Fitting a minibinder to an IPExxxVDY family protein

How does a small protein grip a surface that mixes an exposed strand edge, oily side chains and charges of both signs? Polar groups give up water on binding and need partners in return, while hydrocarbon needs a close fit. That was the problem posed by this site on an IPExxxVDY family protein from Reichenbachiella.

The target sequence was: MSRSVKKLKLKADYSYDFHLIGIISQSKDYTVSWAINRALDIGLKKESDLEVDLKNAEKLTISNFVFENDFRRFTLLANKVLTETAMTQKLFVPSLGTFDFLLKIEEFEETSDLELLFTALRRSEKIDSIVKLDVKKIKEKESFLF

The 72-residue starting binder was: PKAVIIYDGDALNPTKYRDDGSTTEAIVKTPSALKRVLDFFGDAPVVEAIFLGEISEELLRKFLELIEEHNN

The two are predicted to dock like this:
Amino acid sequence: MSRSVKKLKLKADYSYDFHLIGIISQSKDYTVSWAINRALDIGLKKESDLEVDLKNAEKLTISNFVFENDFRRFTLLANKVLTETAMTQKLFVPSLGTFDFLLKIEEFEETSDLELLFTALRRSEKIDSIVKLDVKKIKEKESFLF
Amino acid sequence: PKAVIIYDGDALNPTKYRDDGSTTEAIVKTPSALKRVLDFFGDAPVVEAIFLGEISEELLRKFLELIEEHNN
Repeated sequence: MSRSVKKLKLKADYSYDFHLIGIISQSKDYTVSWAINRALDIGLKKESDLEVDLKNAEKLTISNFVFENDFRRFTLLANKVLTETAMTQKLFVPSLGTFDFLLKIEEFEETSDLELLFTALRRSEKIDSIVKLDVKKIKEKESFLF
Repeated sequence: PKAVIIYDGDALNPTKYRDDGSTTEAIVKTPSALKRVLDFFGDAPVVEAIFLGEISEELLRKFLELIEEHNN
């Protein structure tokens, strides 16, 4: 009996039609979420953590904040997980280890306003750097298809 | 691949978006964030540095020094 083969083929066909922004910040996830809400006038809310299966049967639990309106869906993800010792840092997307947070923006209708979003984000004193990332060039790009 | 560094000392100025497929823009407010972003760029040279708003001579010199070291 055939099962889940369509699922694998559909993932291989994904177009990656979302924007991805790398964020450098010294603040905790809830503070960065608040800063983005204030800067963009949106309502990111903490959702269930993303669970990522690592090699060697380890699991990584990623902070996840989401807001959706009629035009866009914003997903803020912590890229770094601190251990109890703070001696070992685990990463959601290792090739993007420079960034403390990743902001995924899905547009349901074509808009022209990405520059306005960048301008608004950089006004936050809680954000030290933002980088517009080219999703298609990221080694682990499939990690963003959840 | 090419990189553009944008320092913005005045949040009121809009940032022009560039998406030509070979250039990545980074908005950076501090030298420590700049160091991390430059490490991310790796071998990609910084081909343009844009300084918006007010910046002290000391901070400007530090930014240019880090960029020159990266491109060297």

All structures and binding effects came from evaluating computer models, and none was measured. Each step mutated the incumbent, the best binder so far, and was compared with it.

We began with p.Ala11Lys/p.Asp19His, both in binder loops. Ala11 rested against target Arg123, while Asp19 had no lasting contact. Predicted binding was impaired. Lys11 made a salt bridge to target Glu125 and His19 found no partner, but binder Asn13 lost its hydrogen bond to target Arg122, and Tyr17 left target Leu114. The new charge pair apparently did not cover those losses.

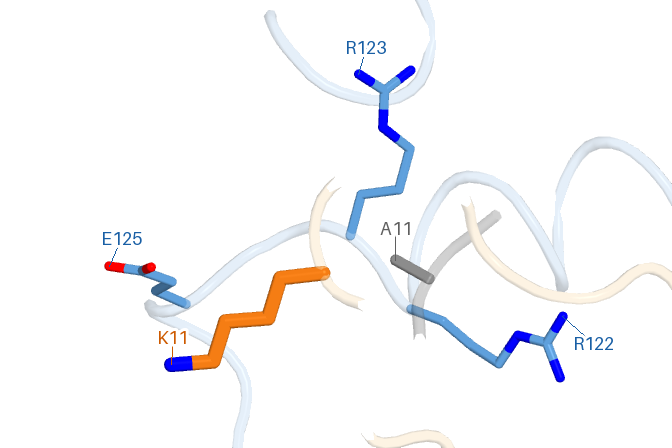
The p.Ala11Lys site near target Arg122, Arg123 and Glu125, with the old side chain gray, the new one orange and target residues blue. In every panel, a dashed line is a polar contact in that particular model; some don't hold up in repeat predictions, and the text doesn't count them.

Next came p.Pro14Gln/p.Lys29Leu. Pro14, in the binder's second strand, grazed target Thr119 and Arg122. Loop residue Lys29 hydrogen-bonded to the target backbone at Arg122, Ser124 and Ile127, and paired backbones with Asp128. The computed effect was strongly unfavorable, and no reliable pose emerged. Leucine has no amine to offer backbone carbonyls, a plausible cause, although the proline changed too.

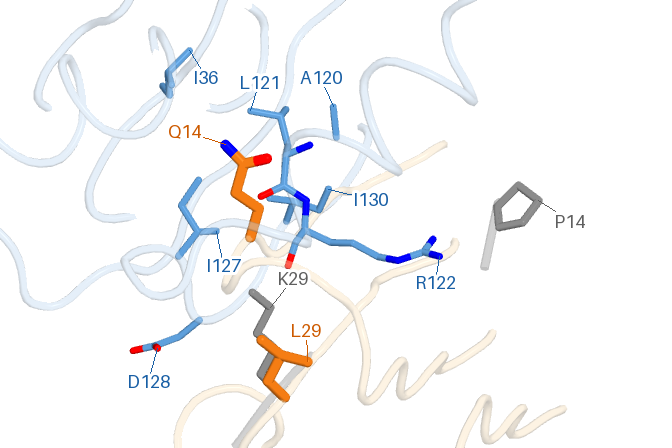
The p.Pro14Gln/p.Lys29Leu variant laid onto the earlier pose, near target Arg122, Ile127 and Asp128.

In p.Tyr17Glu/p.Thr24Trp, both mutations fell in binder strands. Tyr17 lay against target Leu114, Glu115 and Lys132, hydrogen-bonding with the latter two, and Thr24 brushed Val131 and Lys132. This form was predicted to perform far worse than the incumbent and could not be placed confidently. A carboxylate near target Glu115 may have been repelled, or tryptophan may have been too bulky.

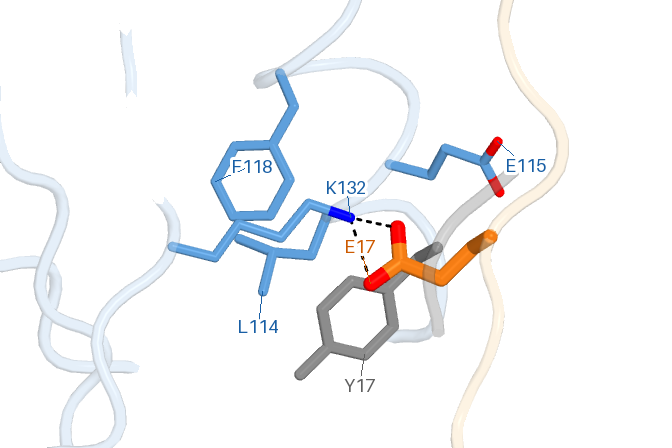
The p.Tyr17Glu site with target Leu114, Glu115, Phe118 and Lys132.

The following step, p.Glu25Asn/p.Val28Ala, altered the binder's third strand. Glu25 lightly touched target residues 130 to 132, and Val28 skimmed Asp128 and Ser129. Modelled binding weakened sharply. Asn25 paired backbones with target Lys132 and Ala28 remained marginal, while binder Asn13 and Thr15 lost hydrogen bonds to target Arg122. Removing an acid near a lysine, or a good strand former such as valine, could have been responsible.

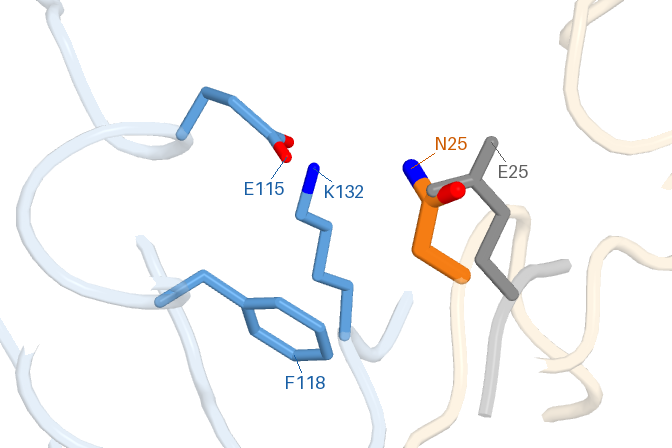
The p.Glu25Asn site with target Glu115, Phe118 and Lys132.

Then came p.Ile27Met/p.Lys29Ile. Binder Ile27 nestled against target Phe118, Arg122 and Ile130 and paired backbones with Ile130, close to Lys29 and its hydrogen bonds. In silico, this looked like a major downgrade, with no trustworthy pose. The amine was gone again, and flexible methionine may have supported the strand less well than branched isoleucine.

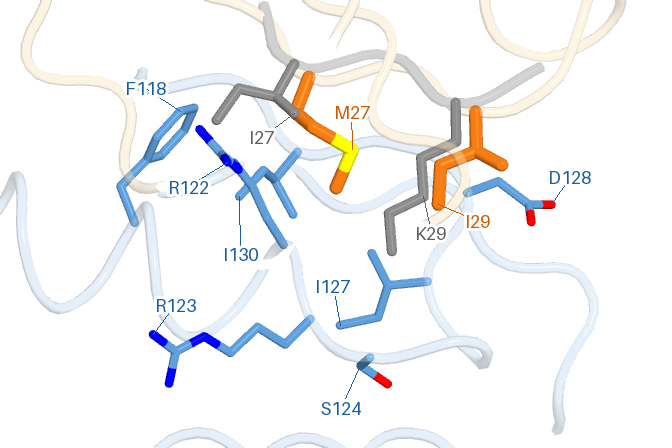
The p.Ile27Met/p.Lys29Ile sites with target Phe118, Arg122, Asp128 and Ile130.

The pair p.Asn13Leu/p.Lys29Phe replaced binder Asn13, whose backbone hydrogen-bonded to target Arg122, along with the same lysine. Predicted binding was impaired. Leu13 only grazed Arg122. Phe29 kept the packing on target Arg122 and Asp128 and the backbone pairing, but lost the side-chain hydrogen bonds. Every replacement of Lys29 had fared poorly, suggesting that the amine mattered, though none was tested alone.

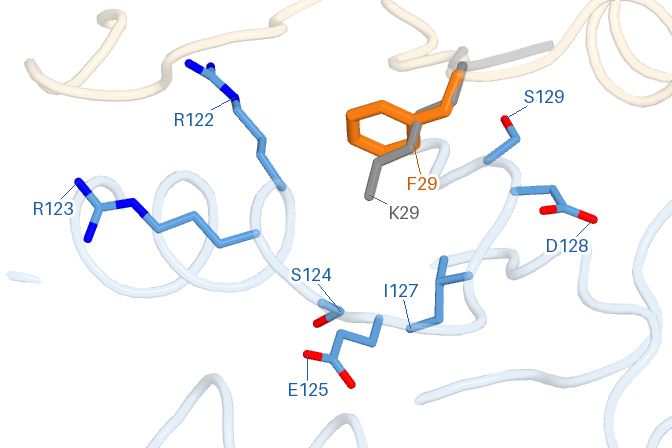
The p.Lys29Phe site with target Arg122, Ser124, Ile127 and Asp128.

With p.Tyr17Phe/p.Ser22Thr, the tyrosine beside target Leu114, Glu115 and Lys132 lost its hydroxyl, and Ser22, a third-strand residue without steady contacts, gained a methyl. The computed effect was favorable, and this became the incumbent. Phe17 now lay against target Phe118, Ile130 and Lys132, while Thr22 just reached Lys137. The plain ring probably suited that oily patch, although threonine may have contributed.

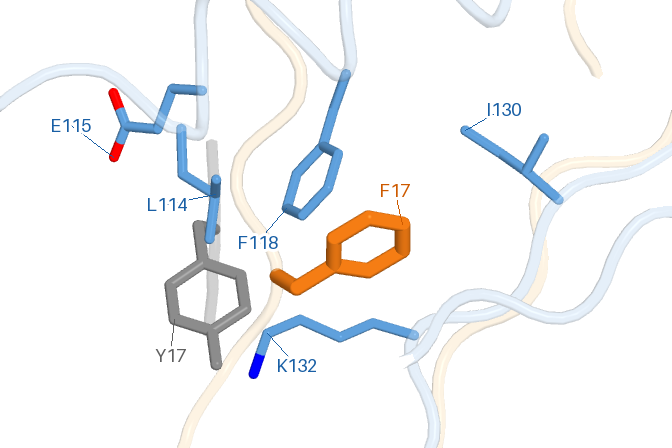
The p.Tyr17Phe site with target Glu115, Phe118, Ile130 and Lys132.

On that background came p.Asp10Gln/p.Phe40Leu. Binder loop residue Asp10 formed a salt bridge with target Arg123, and Phe40, in the first helix, covered target Leu96, Thr98, Phe99 and Leu133. This form was predicted to perform far worse than the incumbent. Gln10 held no contact, and Leu40 reached only Thr98 and Phe99. Either the missing charge or the thinner hydrophobic packing could have explained it.

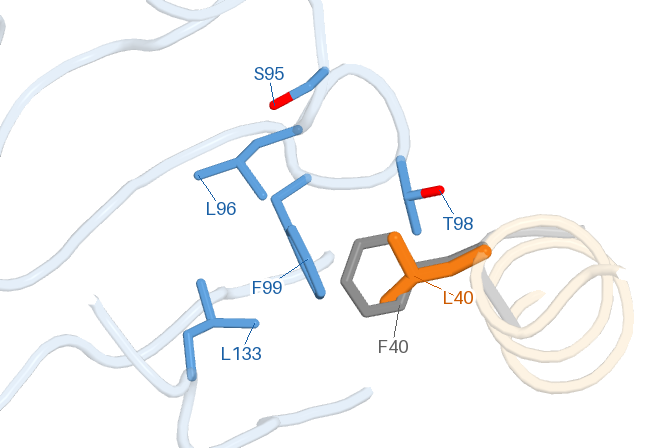
The p.Phe40Leu site with target Leu96, Thr98, Phe99 and Leu133.

The step p.Asp10Asn/p.Ala11Leu changed that salt-bridging aspartate and its neighbor, whose backbone now hydrogen-bonded to target Arg122. Modelled binding weakened. Asn10 had no steady partner, the backbone bond of Leu11 went to target Arg123 instead, and binder Thr15 lost its bond to target Thr119. Neutralizing an acid beside arginines was a likely cost.

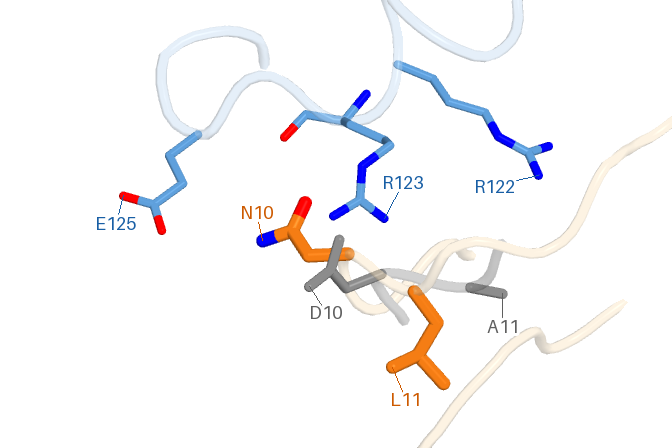
The p.Asp10Asn/p.Ala11Leu sites with target Arg122, Arg123 and Glu125.

The single mutation p.Ala11Pro revisited the alanine bonded to target Arg122. In silico, it looked like a downgrade. Pro11 pressed against target Arg122 and Arg123, the backbone bond to Arg122 passed to binder Asp10, and Thr15 again released target Thr119. Proline's rigidity may have reshaped the loop unhelpfully.

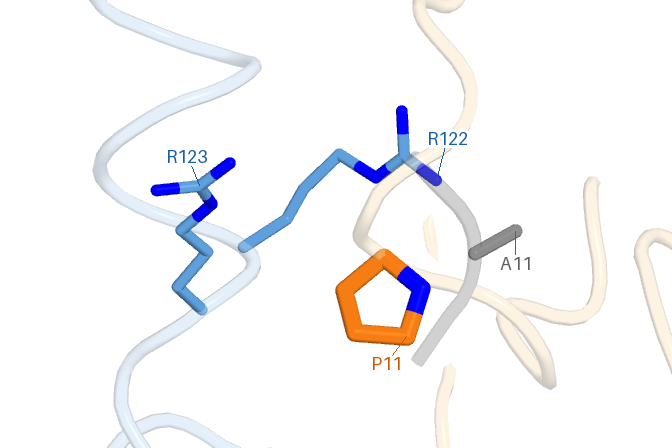
The p.Ala11Pro site with target Arg122 and Arg123.

Next, p.Val4Ile/p.Phe17Tyr enlarged a first-strand binder residue with no stable target contact and restored the hydroxyl to the ring lying on target Phe118, Ile130 and Lys132. Predicted binding was impaired. Ile4 stayed out of contact, while Tyr17 traded Ile130 for Glu115. This supported a preference for phenylalanine, though again another mutation came along.

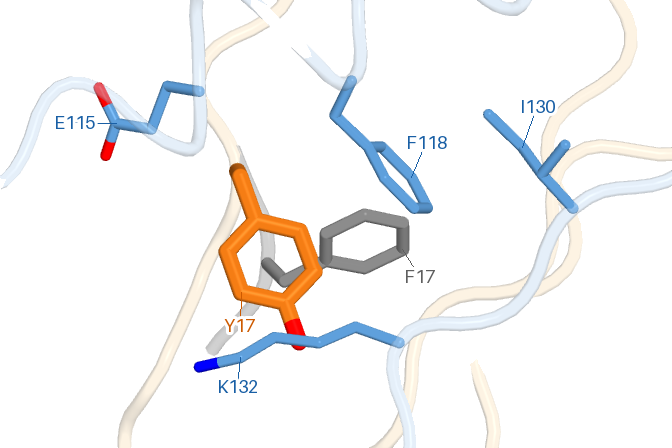
The p.Phe17Tyr site with target Glu115, Phe118, Ile130 and Lys132.

In p.Thr30Lys/p.Arg36Gln, the binder's loop threonine had only brushed target Asp128. Helix residue Arg36 lay on target Ile24 and Thr98, hydrogen-bonded to the Thr98 backbone and formed a salt bridge with Asp100, despite nearby Lys80. The computed effect was strongly unfavorable, leaving no dependable pose. Shorter, neutral glutamine could not supply that salt bridge, which may have been decisive.

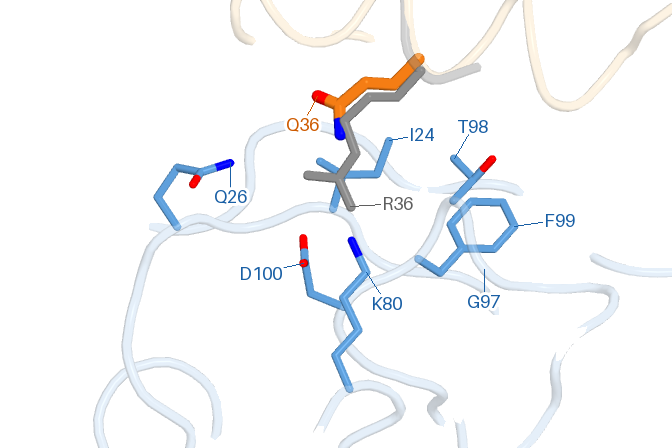
The p.Arg36Gln site with target Ile24, Lys80, Thr98 and Asp100.

The pair p.Arg36Pro/p.Val37Gln replaced the same arginine and the adjacent valine, which lightly touched target Ile24, Thr98, Ser129 and Val131. This form was predicted to perform far worse than the incumbent, and its placement was uncertain. Besides removing the charge, proline may have disrupted the helix, and glutamine brought polarity to a partly oily spot.

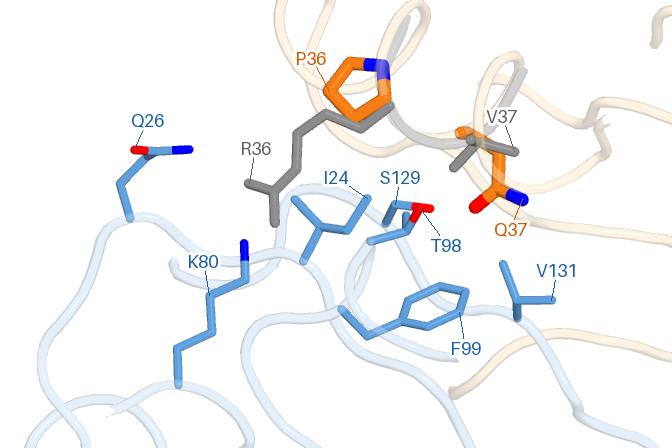
The p.Arg36Pro/p.Val37Gln variant laid onto the earlier pose, near target Ile24, Thr98 and Val131.

Then p.Asn13Asp put a negative charge on the second-strand residue whose backbone bonded to target Arg122. Modelled binding weakened. Asp13 kept that bond but made no salt bridge, while binder Thr15 and Phe17 lost target Thr119 and Lys132, respectively. An acid near an arginine was apparently not enough without suitable geometry.

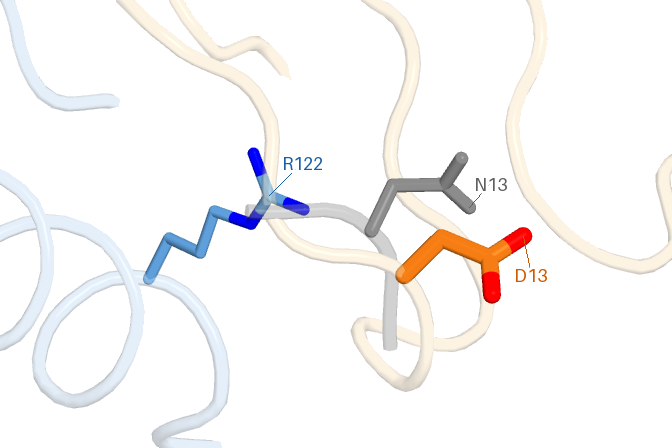
The p.Asn13Asp site with target Arg122.

The mutation p.Lys16Val replaced a second-strand lysine that leaned on target Glu115. In silico, it looked like an upgrade, and it became the incumbent. Val16 had no steady target contact. Around target Arg122, binder Asp10 gained a salt bridge, Asn13 switched from a backbone to a side-chain hydrogen bond, and Asp8 lost some packing. The benefit seemed indirect, perhaps because valine favors strands; its own contacts did not explain it.

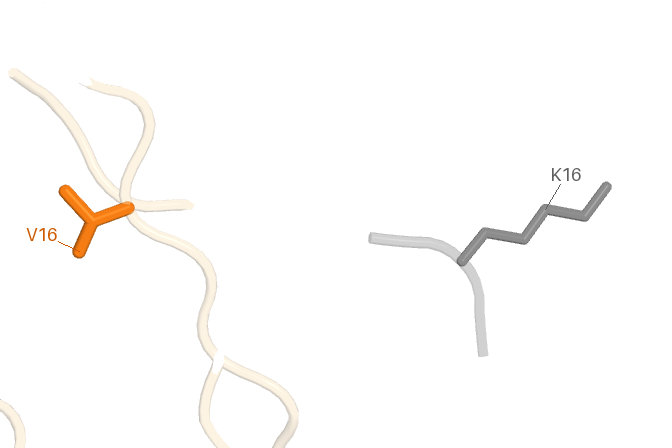
The p.Lys16Val site, with the old binder laid onto the new pose and no target residue close enough to draw.

We then examined p.Phe40Leu alone, at the ring covering target Leu96, Thr98, Phe99 and Leu133. Predicted binding was severely impaired. Leu40 retained only Phe99. This mutation was therefore costly by itself, presumably because leucine could not span the patch.

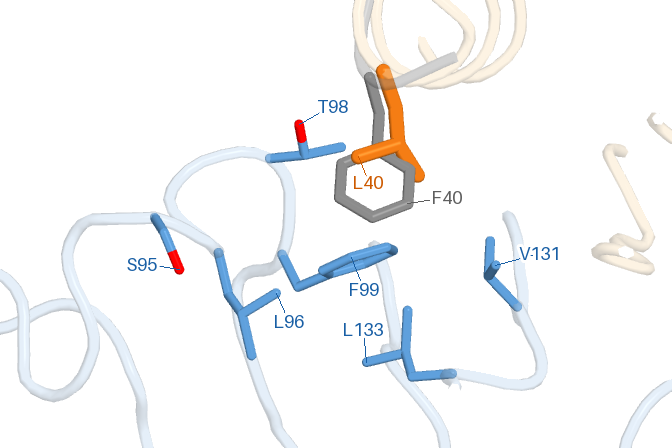
The p.Phe40Leu site with target Leu96, Thr98, Phe99, Val131 and Leu133.

The best design overall carried p.Lys16Val/p.Tyr17Phe/p.Ser22Thr and was predicted to bind far better than the start, with a confidently modelled interface.

Its sequence was: PKAVIIYDGDALNPTVFRDDGTTTEAIVKTPSALKRVLDFFGDAPVVEAIFLGEISEELLRKFLELIEEHNN

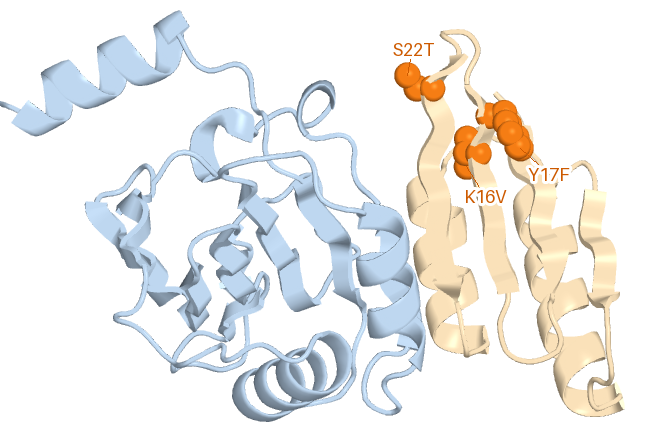
The final complex, with the target pale blue, the binder pale orange and side chains differing from the start as orange spheres.

So what did this target want? The predictions favored a binder strand running along target residues 128 to 132, with Glu25 salt-bridged to Lys132, Ile27 against Phe118 and Ile130, and Lys29 donating hydrogen bonds to the target backbone. On the binder's helix, they favored Arg36 facing target Asp100 and, best established, a broad aromatic ring at position 40. Binder Asp8, Asp10 and Asn13 met target Arg122, while Asp20 and Thr22 met Lys137. Valine was preferred at 16 and probably phenylalanine at 17, although neither held a steady contact in the final model.

The predictions disfavored shrinking Phe40, putting proline at 11 and making position 13 acidic. With less certainty, since those mutations came in pairs, they also argued against removing the charges of Asp10, Glu25, Lys29 or Arg36.